# Substitutions in a minibinder against 1-deoxy-D-xylulose-5-phosphate reductoisomerase

The target is 1-deoxy-D-xylulose-5-phosphate reductoisomerase from the Bacillus subtilis group.

Target sequence, possibly a single domain: MKNICLLGATGSIGEQTLDVLRTHQDQFQLVSMSFGRNIDKAVPMIEAFQPKFVSVGDLDTYHKLKQMPFSFECQIGLGEEGLIEAAVMEEVDIVVNALLGSVGLIPTVKA

Starting minibinder: QYFIFAIAWKKKDSDPAKAREFAEKLKNYLEKHVPKSGYVEIEAYVDDEFGFAFVIIKTKNPKEFILKALKYASSYIFKQ

This is the structural model for those sequences.
């Protein structure tokens, strides 16, 4: 079992990554993810994959997500610091970075 | 339409040379095993402070690359 961090889960690459994880659940597990502002799309993903950590890009979205009653433990982060925290979790084996502009990957890796 | 994304993995041994070797092997694997219908541009970087290696992928077929990269990376990490 390999633990996956997915940055940018609600975009096209994020959706395709989750499709791969969904069809290979015996090999891969989502443990952290991020999205920007699309909470309507992200909540079903969070409920289905039950990640331990979710980072959001927008403060308003952060507050909305913190108010949600998930049946599992899920910690929530914000902004660039949240992205770094999601990627550097001790149990993460592989990071899929689906964010526009790959410049963000280097700061995430250095953290 | 082209998609740009990156895949990074942790190596428990902080050996930059082995991390770069793995990134180059993944690059060669993806170039051989993905249909030529898409454009592929792969870069490999190693951070000396942390045992990370990553590749940056530009392709028209992201789902196929994601699957193959995850399986290859898992096989490499599993065998260490």
């Amino acid at each position: 079992m390999k633990n996956i961090c997915l940055l940018g889960a609600t975009g096209s690459i994020g959706e395709q990554t989750l499709d791969v994880l969904r069809t290979h659940q015996d090999q891969f597990q989502l443990v952290s993810m991020s999205f920007g502002r699309n909470i309507d799309k992200a909540v079903p993903m969070i409920e289905a994959f039950q990640p331990k950590f979710v980072s959001v890009g927008d403060l308003d979205t952060y507050h909305k997500l913190k108010q949600m009653p998930f049946s599992f433990e899920c910690q929530i982060g914000l902004g660039e610091e949240g992205l770094i925290e999601a990627a550097v979790m001790e149990e993460v084996d592989i990071v899929v970075n689906a964010l526009l502009g790959s410049v963000g990957l280097i700061p995430t890796v250095k953290a | 339409q082209y998609f740009i994304f990156a895949i990074a993995w942790k190596k428990k041994d902080s050996d930059p040379a082995k991390a770069r070797e793995f990134a180059e092997k993944l690059k060669n694997y993806l170039e051989k095993h993905v249909p030529k219908s898409g454009y592929v541009e792969i870069e490999a970087y190693v951070d000396d402070e942390f045992g990370f290696a990553f590749v940056i992928i530009k392709t028209k077929n992201p789902k196929e690359f994601i699957l193959k990269a995850l399986k290859y990376a898992s096989s490499y990490i599993f065998k260490q």

Every structure and binding outcome here is a computational prediction, and none comes from an assay.

## Trial 1: A6Y+I66T

With A6Y+I66T, predicted binding is reduced, and the starting design remains the incumbent. In that design, Ala6 of the first strand forms a backbone hydrogen bond with target Asn97, while Ile66 of the second helix rests against target Gln16, Thr17 and Val20. The variant cannot be placed reliably. Tyrosine may crowd the paired strands, or threonine may supply too little nonpolar surface.

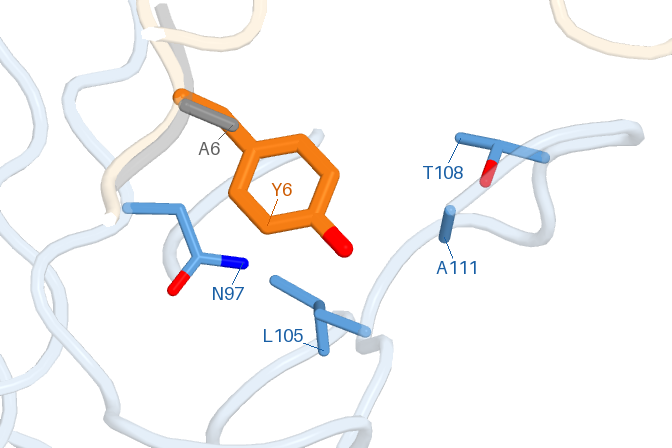
A6Y near target Asn97, Leu105, Thr108 and Ala111, with the old side chain gray, the new one orange and target residues blue. Only one of the repeated predictions is pictured each time, with dashes for its possible hydrogen bonds; some don't hold up in repeat predictions, and the text doesn't count them.

## Trial 2: L67P

L67P sharply reduces predicted binding and is discarded. Leu67, in the binder's second helix, lies against target Val20 and His24; with proline, no dependable binding geometry emerges. Proline has less reach and lacks the amide hydrogen a helix needs, so it probably disturbs both the contact and the helix presenting it.

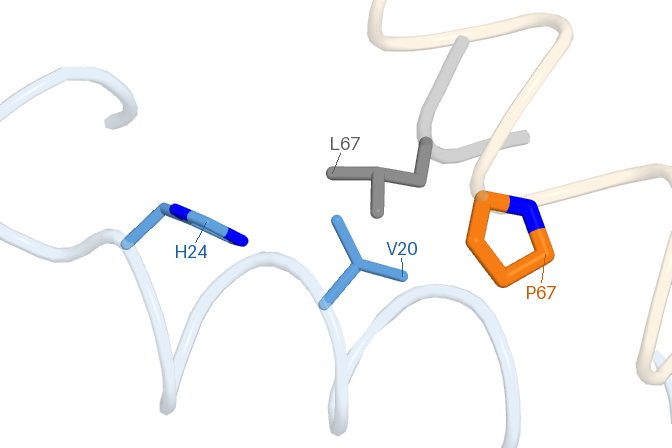
L67P beside target Val20 and His24.

## Trial 3: F5E+L67K

Predicted binding is greatly reduced by F5E+L67K, leaving the incumbent in place. Binder Phe5, in the first strand, normally covers target Ile13, and binder Leu67 covers target Val20 and His24. The variant's placement is uncertain, but putting charges on two largely nonpolar patches plausibly costs hydration without offering partners in return.

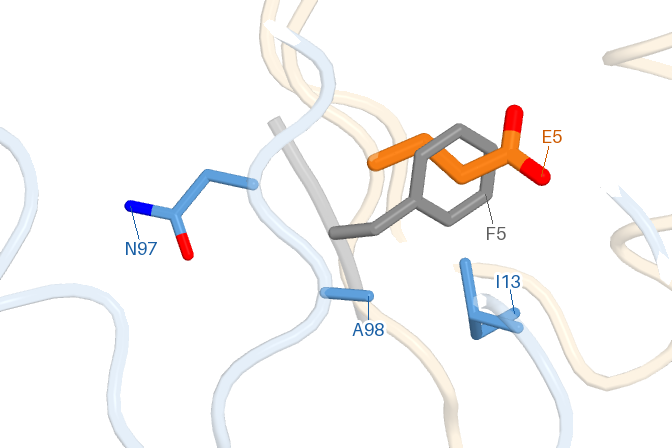
F5E near target Ile13, Asn97 and Ala98, with the variant overlaid on the earlier design's pose.

## Trial 4: W9F

W9F improves predicted binding and gives a new incumbent. Tryptophan at this first-strand position only grazes target Asp93 and Ile94, whereas phenylalanine settles against Ile94. The smaller, wholly nonpolar ring appears to fit this aliphatic side chain better, showing that greater bulk need not mean closer contact.

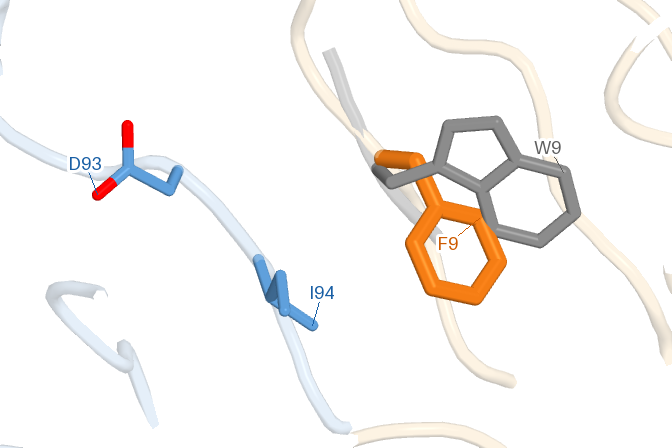
W9F beside target Asp93 and Ile94.

## Trial 5: K12R+S74D

For K12R+S74D, predicted binding is improved, and both loop substitutions are kept. Binder Ser74 merely rests against target Lys2, while Asp74 forms a salt bridge with it. Neither lysine nor arginine at binder position 12 holds a steady contact here. The binder also loses the Lys10 hydrogen bond to target Val88 and the Ile66 contact with target Gln16. The new charge pair could explain the gain, but it is not tested alone.

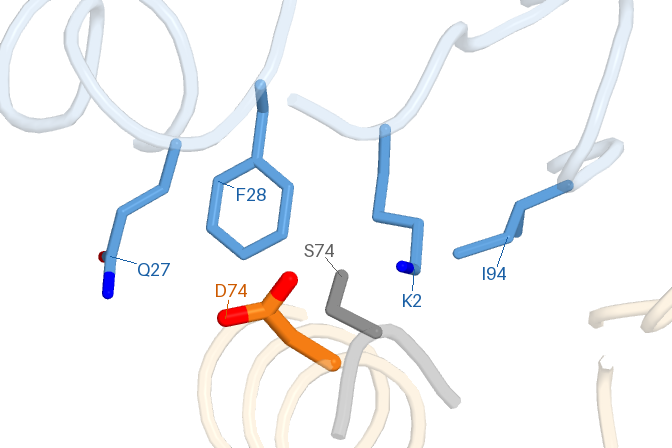
S74D with target Lys2, Gln27, Phe28 and Ile94.

## Trial 6: I4R+F50Y

The pair I4R+F50Y improves predicted binding and joins the incumbent. In the binder's first strand, Arg4 lies against target Leu100, which isoleucine scarcely reaches. In a binder loop, Phe50 contacts target Lys110, but Tyr50 sits on target Ile84 and Val88. Binder Phe52 also gains contact with target Val95. Arginine's long aliphatic stem and the relocated ring may both help cover nonpolar surface.

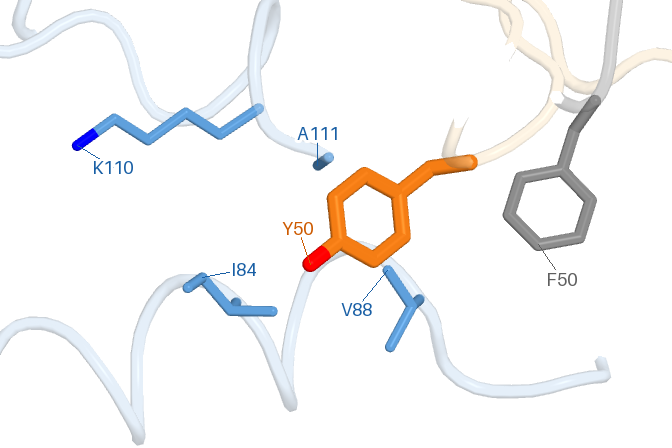
F50Y with target Ile84, Val88, Lys110 and Ala111, the old binder superposed on the new pose.

## Trial 7: F5Q+Y50F

Under F5Q+Y50F, predicted binding is heavily reduced, so the incumbent stands. Binder Gln5 still meets target Ile13, but offers a polar amide in place of an aromatic face. The binder's ring at position 50 leaves target Ile84 and Val88 for Val109 and Lys110, and binder Phe3 loses target Ser12. The ring's return toward Lys110 suggests that the tyrosine hydroxyl influences where it sits, though either substitution could cause the loss.

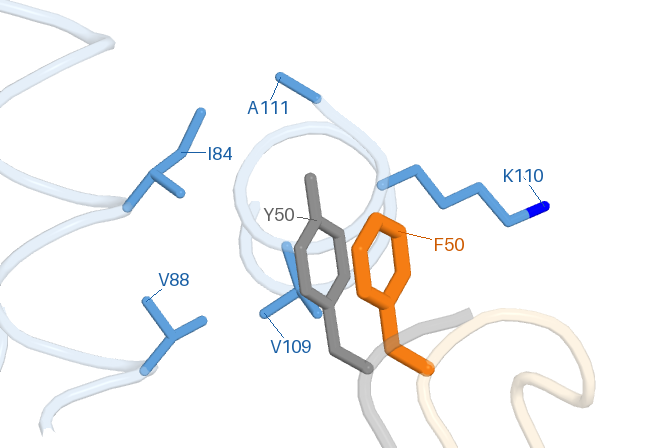
Y50F among target Ile84, Val88, Val109, Lys110 and Ala111.

## Trial 8: A8R+F54N

A8R+F54N leaves predicted binding essentially unchanged and is not adopted. Binder Arg8 keeps alanine's backbone hydrogen bond to target Val95 and adds packing against Val95 and Val109. In the binder's third strand, Asn54 gives up phenylalanine's contact with target Thr108 and only brushes Val109. Binder Asp74 gains contacts with target Gln27 and Phe28, while the binder loses packing on target Ser12, Ile84 and Asp93. Gains and losses may cancel.

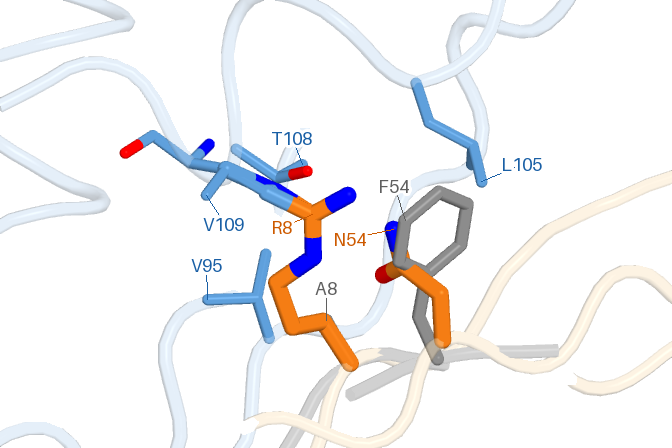
A8R+F54N with target Val95, Leu105, Thr108 and Val109.

## Trial 9: I7V+K71Q

Predicted binding is improved with I7V+K71Q, which becomes the incumbent. Binder position 7, in the first strand, only skims target Ile94 and Val95 with either residue. In the binder's second helix, Lys71 makes glancing contacts with target His24, Gln27 and Phe28, whereas Gln71 hydrogen-bonds to Gln27 and lies against Phe28. Binder Tyr50 also reaches target Val109. A neutral amide seems suited to this mixed polar and aromatic patch, although its contribution is not isolated.

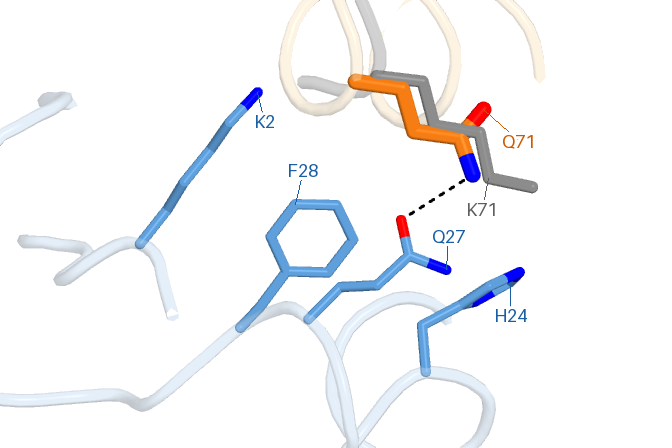
K71Q near target Lys2, His24, Gln27 and Phe28.

## Trial 10: R12K+Q71E

R12K+Q71E reduces predicted binding and is set aside. In the current incumbent, binder Arg12 forms a salt bridge with target Asp93, which lysine fails to maintain. Binder Glu71 loses the hydrogen bond to target Gln27 and only grazes His24 and Phe28, while binder Tyr50 slips off target Val109. Both substitutions look conservative, yet lysine lacks arginine's broad guanidinium group, and glutamate trades a hydrogen-bond donor for a charge.

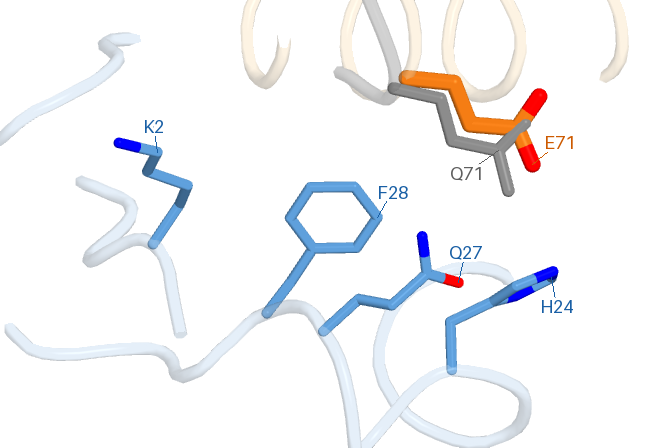
Q71E near target Lys2, His24, Gln27 and Phe28.

## Trial 11: I42V+Y45A

With I42V+Y45A, predicted binding is about unchanged, and the incumbent is retained. Both positions lie in the binder's second strand and have no persistent target contact before or after, which probably explains the tolerance. Binder Tyr50 loses target Val109 here too, so that contact seems dispensable.

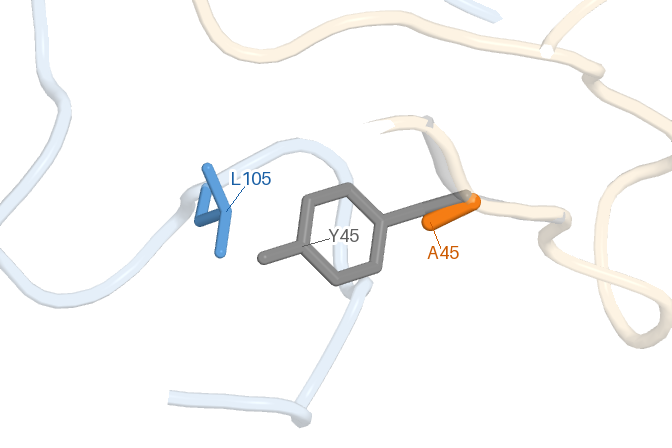
Y45A with target Leu105.

## Trial 12: A8N+F54W

Predicted binding is strongly reduced by A8N+F54W, and neither substitution is kept. Binder Asn8 preserves the backbone bond to target Val95. Binder Trp54 presses against target Asn97, whereas the incumbent's phenylalanine just brushes target Thr108. Binder Asp74 gains contacts with target Lys2 and Phe28, but binder Tyr50 leaves target Ile84, Val88 and Val109. The larger ring or the short polar side chain may unsettle packing along the sheet.

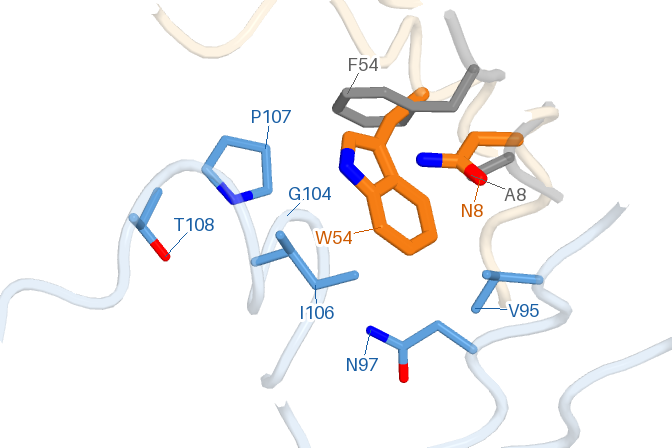
A8N+F54W with target Val95, Asn97, Gly104 and Thr108.

## Trial 13: F5Q+K10Y

F5Q+K10Y greatly reduces predicted binding and is dropped. Binder Lys10, in the first strand, hydrogen-bonds to the backbone of target Met89, Glu90 and Val92 and pairs backbones with Asp93. Tyr10 instead pairs with and lies against target Val95 as the binder shifts, and binder Gln5 retains only a faint touch on target Ile13 and Ala98 to Leu100. Binder Arg12 picks up backbone bonds to target Val88 and Met89, but binder Tyr50 leaves target Ile84 and Val88. Lysine's ammonium group may help hold the strand in register, though the loss of Phe5 could also be responsible.

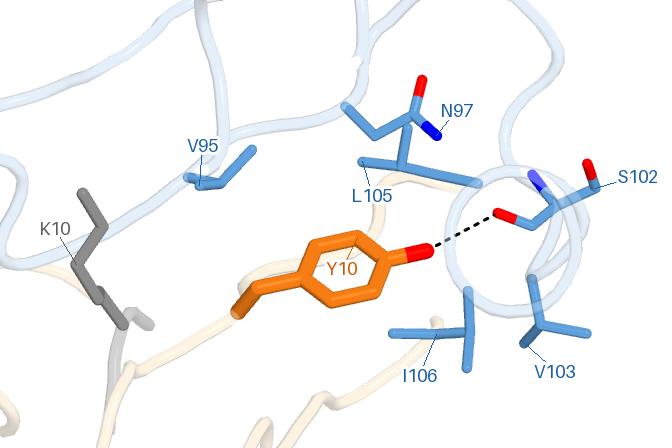
K10Y with target Val95, Asn97 and Leu105, the old binder superposed on the new pose.

## Trial 14: F78K

For F78K, predicted binding is reduced, and the incumbent keeps its phenylalanine. This loop residue near the binder's C-terminus rests against target Lys2. Lys78 makes no lasting contact, and although binder Ile77 moves onto target Lys2, it apparently does not compensate. An aromatic ring suits a lysine's stem and charge, whereas a second positive charge is probably repelled.

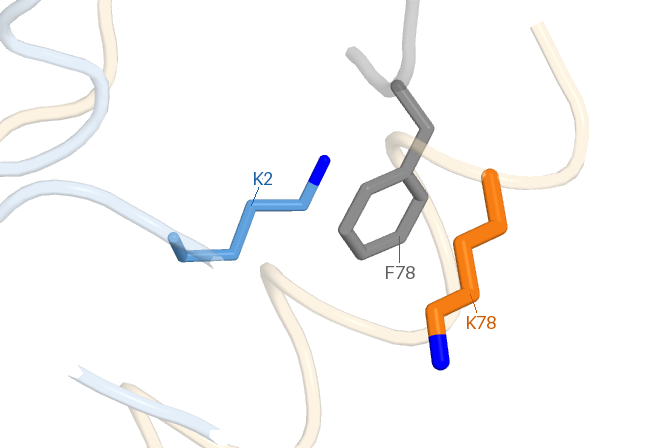
F78K beside target Lys2.

## Trial 15: I77L

I77L leaves predicted binding effectively unchanged and is not carried forward. The binder's loop residue Ile77 has no steady partner, and leucine only grazes target Asp93. Exchanging similar side chains at the edge of the interface seems to matter little.

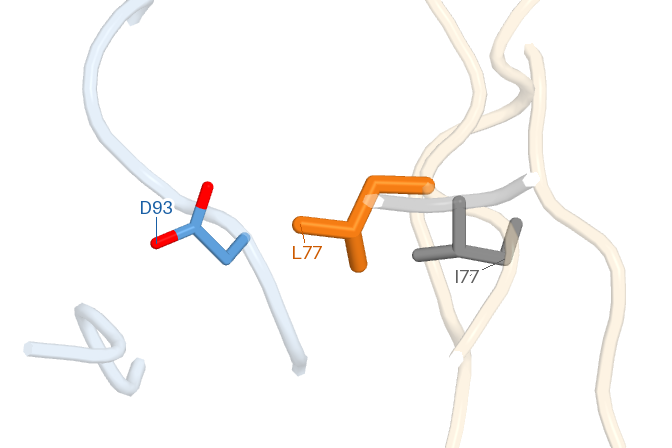
I77L beside target Asp93.

## Trial 16: R4I+A8S

With R4I+A8S, predicted binding is severely reduced, so the incumbent stays. Its Arg4 hydrogen-bonds to the backbone of target Gly101 and lies along Gly104; isoleucine, which has no side-chain donor, contacts target Leu100 instead. Binder Ser8 keeps the backbone bond to target Val95, but binder Phe52 loses Val95 and Tyr50 loses target Ile84 and Val88. Arginine seems well matched to this glycine-rich loop, although serine may share the blame.

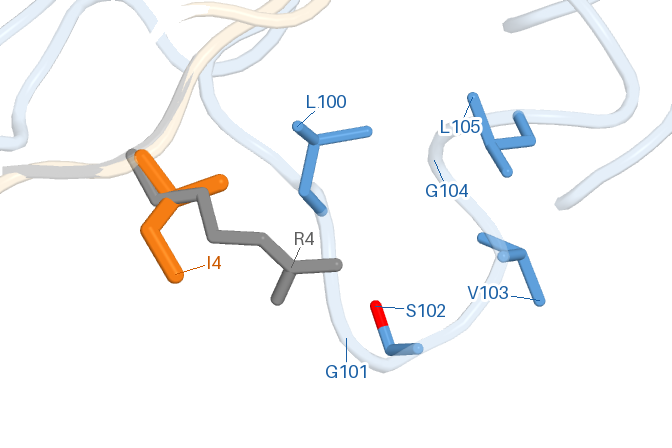
R4I along the target loop from Leu100 to Leu105.

## Trial 17: I56Q+I66D

I56Q+I66D brings a large reduction in predicted binding and is rejected. In the binder's third strand, Ile56 covers target Leu100, while glutamine only skims target Leu105. Binder Asp66 keeps isoleucine's contact with target Thr17 and adds a hydrogen bond, but loses target Gln16. Binder Phe54 gains target Val109, while packing on target Ser12 and Ile84 disappears. One new hydrogen bond probably cannot repay the removal of two hydrophobic side chains.

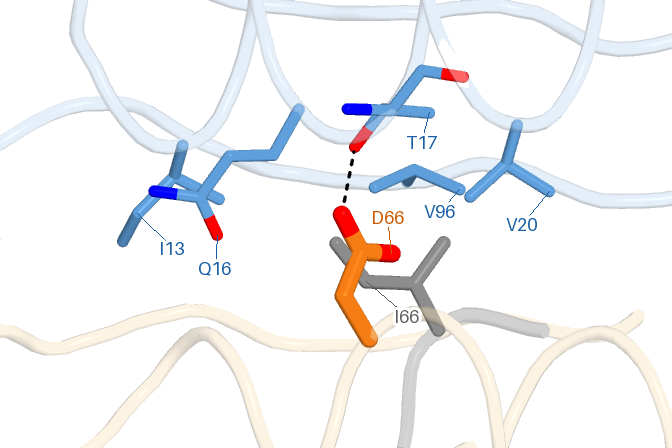
I66D among target Ile13, Gln16, Thr17, Val20 and Val96.

## Trial 18: R12L+I56L

Predicted binding is reduced with R12L+I56L, and the incumbent holds. Binder Leu12 cannot form arginine's salt bridge with target Asp93, although binder Lys11 takes up that pairing and Lys10 gains contacts with target Ala87 and Val92. Binder Leu56 leaves target Leu100 and only brushes Ile106, while binder Tyr50 loses its target contacts. Position 56 may depend on isoleucine's branching as well as its hydrophobicity.

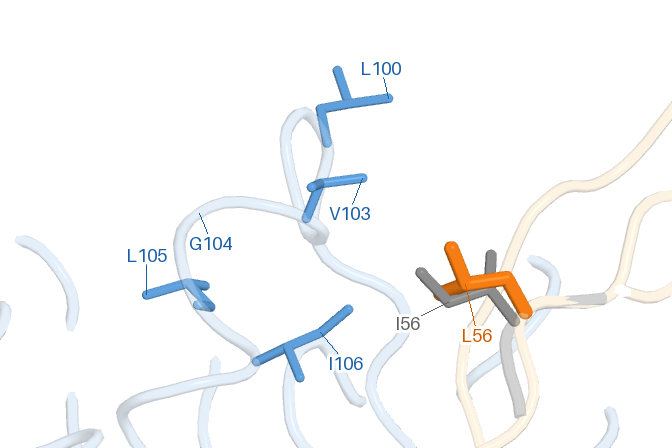
I56L near target Leu100, Leu105 and Ile106.

## The final design and what the predictions favor

The best design overall comes from trial 9 and carries I4R+I7V+W9F+K12R+F50Y+K71Q+S74D. Its predicted binding is greatly improved over the start, and its interface is modelled with confidence.

Final sequence: QYFRFAVAFKKRDSDPAKAREFAEKLKNYLEKHVPKSGYVEIEAYVDDEYGFAFVIIKTKNPKEFILKALQYADSYIFKQ

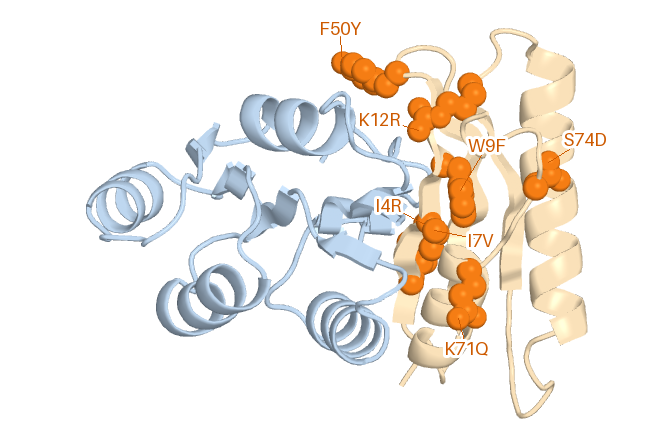
The final complex, with the target pale blue, the binder pale orange and side chains that differ from the start as orange spheres.

The predictions favor a binder strand whose residues 6, 8 and 10 pair backbones with target Asn97, Val95 and Asp93. Along it, binder Phe3 and Phe5 cover target Ile13, and Phe9 fits target Ile94 better than tryptophan does. Long cationic side chains suit both ends: binder Arg4 at the target's Gly101 backbone, Lys10 at its Met89 to Val92 loop, and Arg12 at its Asp93. Nearby, the models favor binder Tyr50 on target Ile84 and Val88, Phe52 on target Val95 and Val109, and Ile56 on target Leu100.

The binder's second helix is best served by hydrophobic residues at 66, 67 and 70, facing target Thr17, Val20 and Phe28, and a neutral amide at 71 for target Gln27. Binder Lys63 supplies a salt bridge to target Asp19, and an aromatic ring at 78 suits target Lys2. The Asp74 salt bridge to that lysine does not persist in the final model, so its value is less certain.

The predictions disfavor proline at binder position 67 and lysine at 78, each tested alone. Polar replacements at binder positions 5, 56, 66 and 67 and the loss of arginine at 4 or 12 also look best avoided, though that evidence comes from paired substitutions.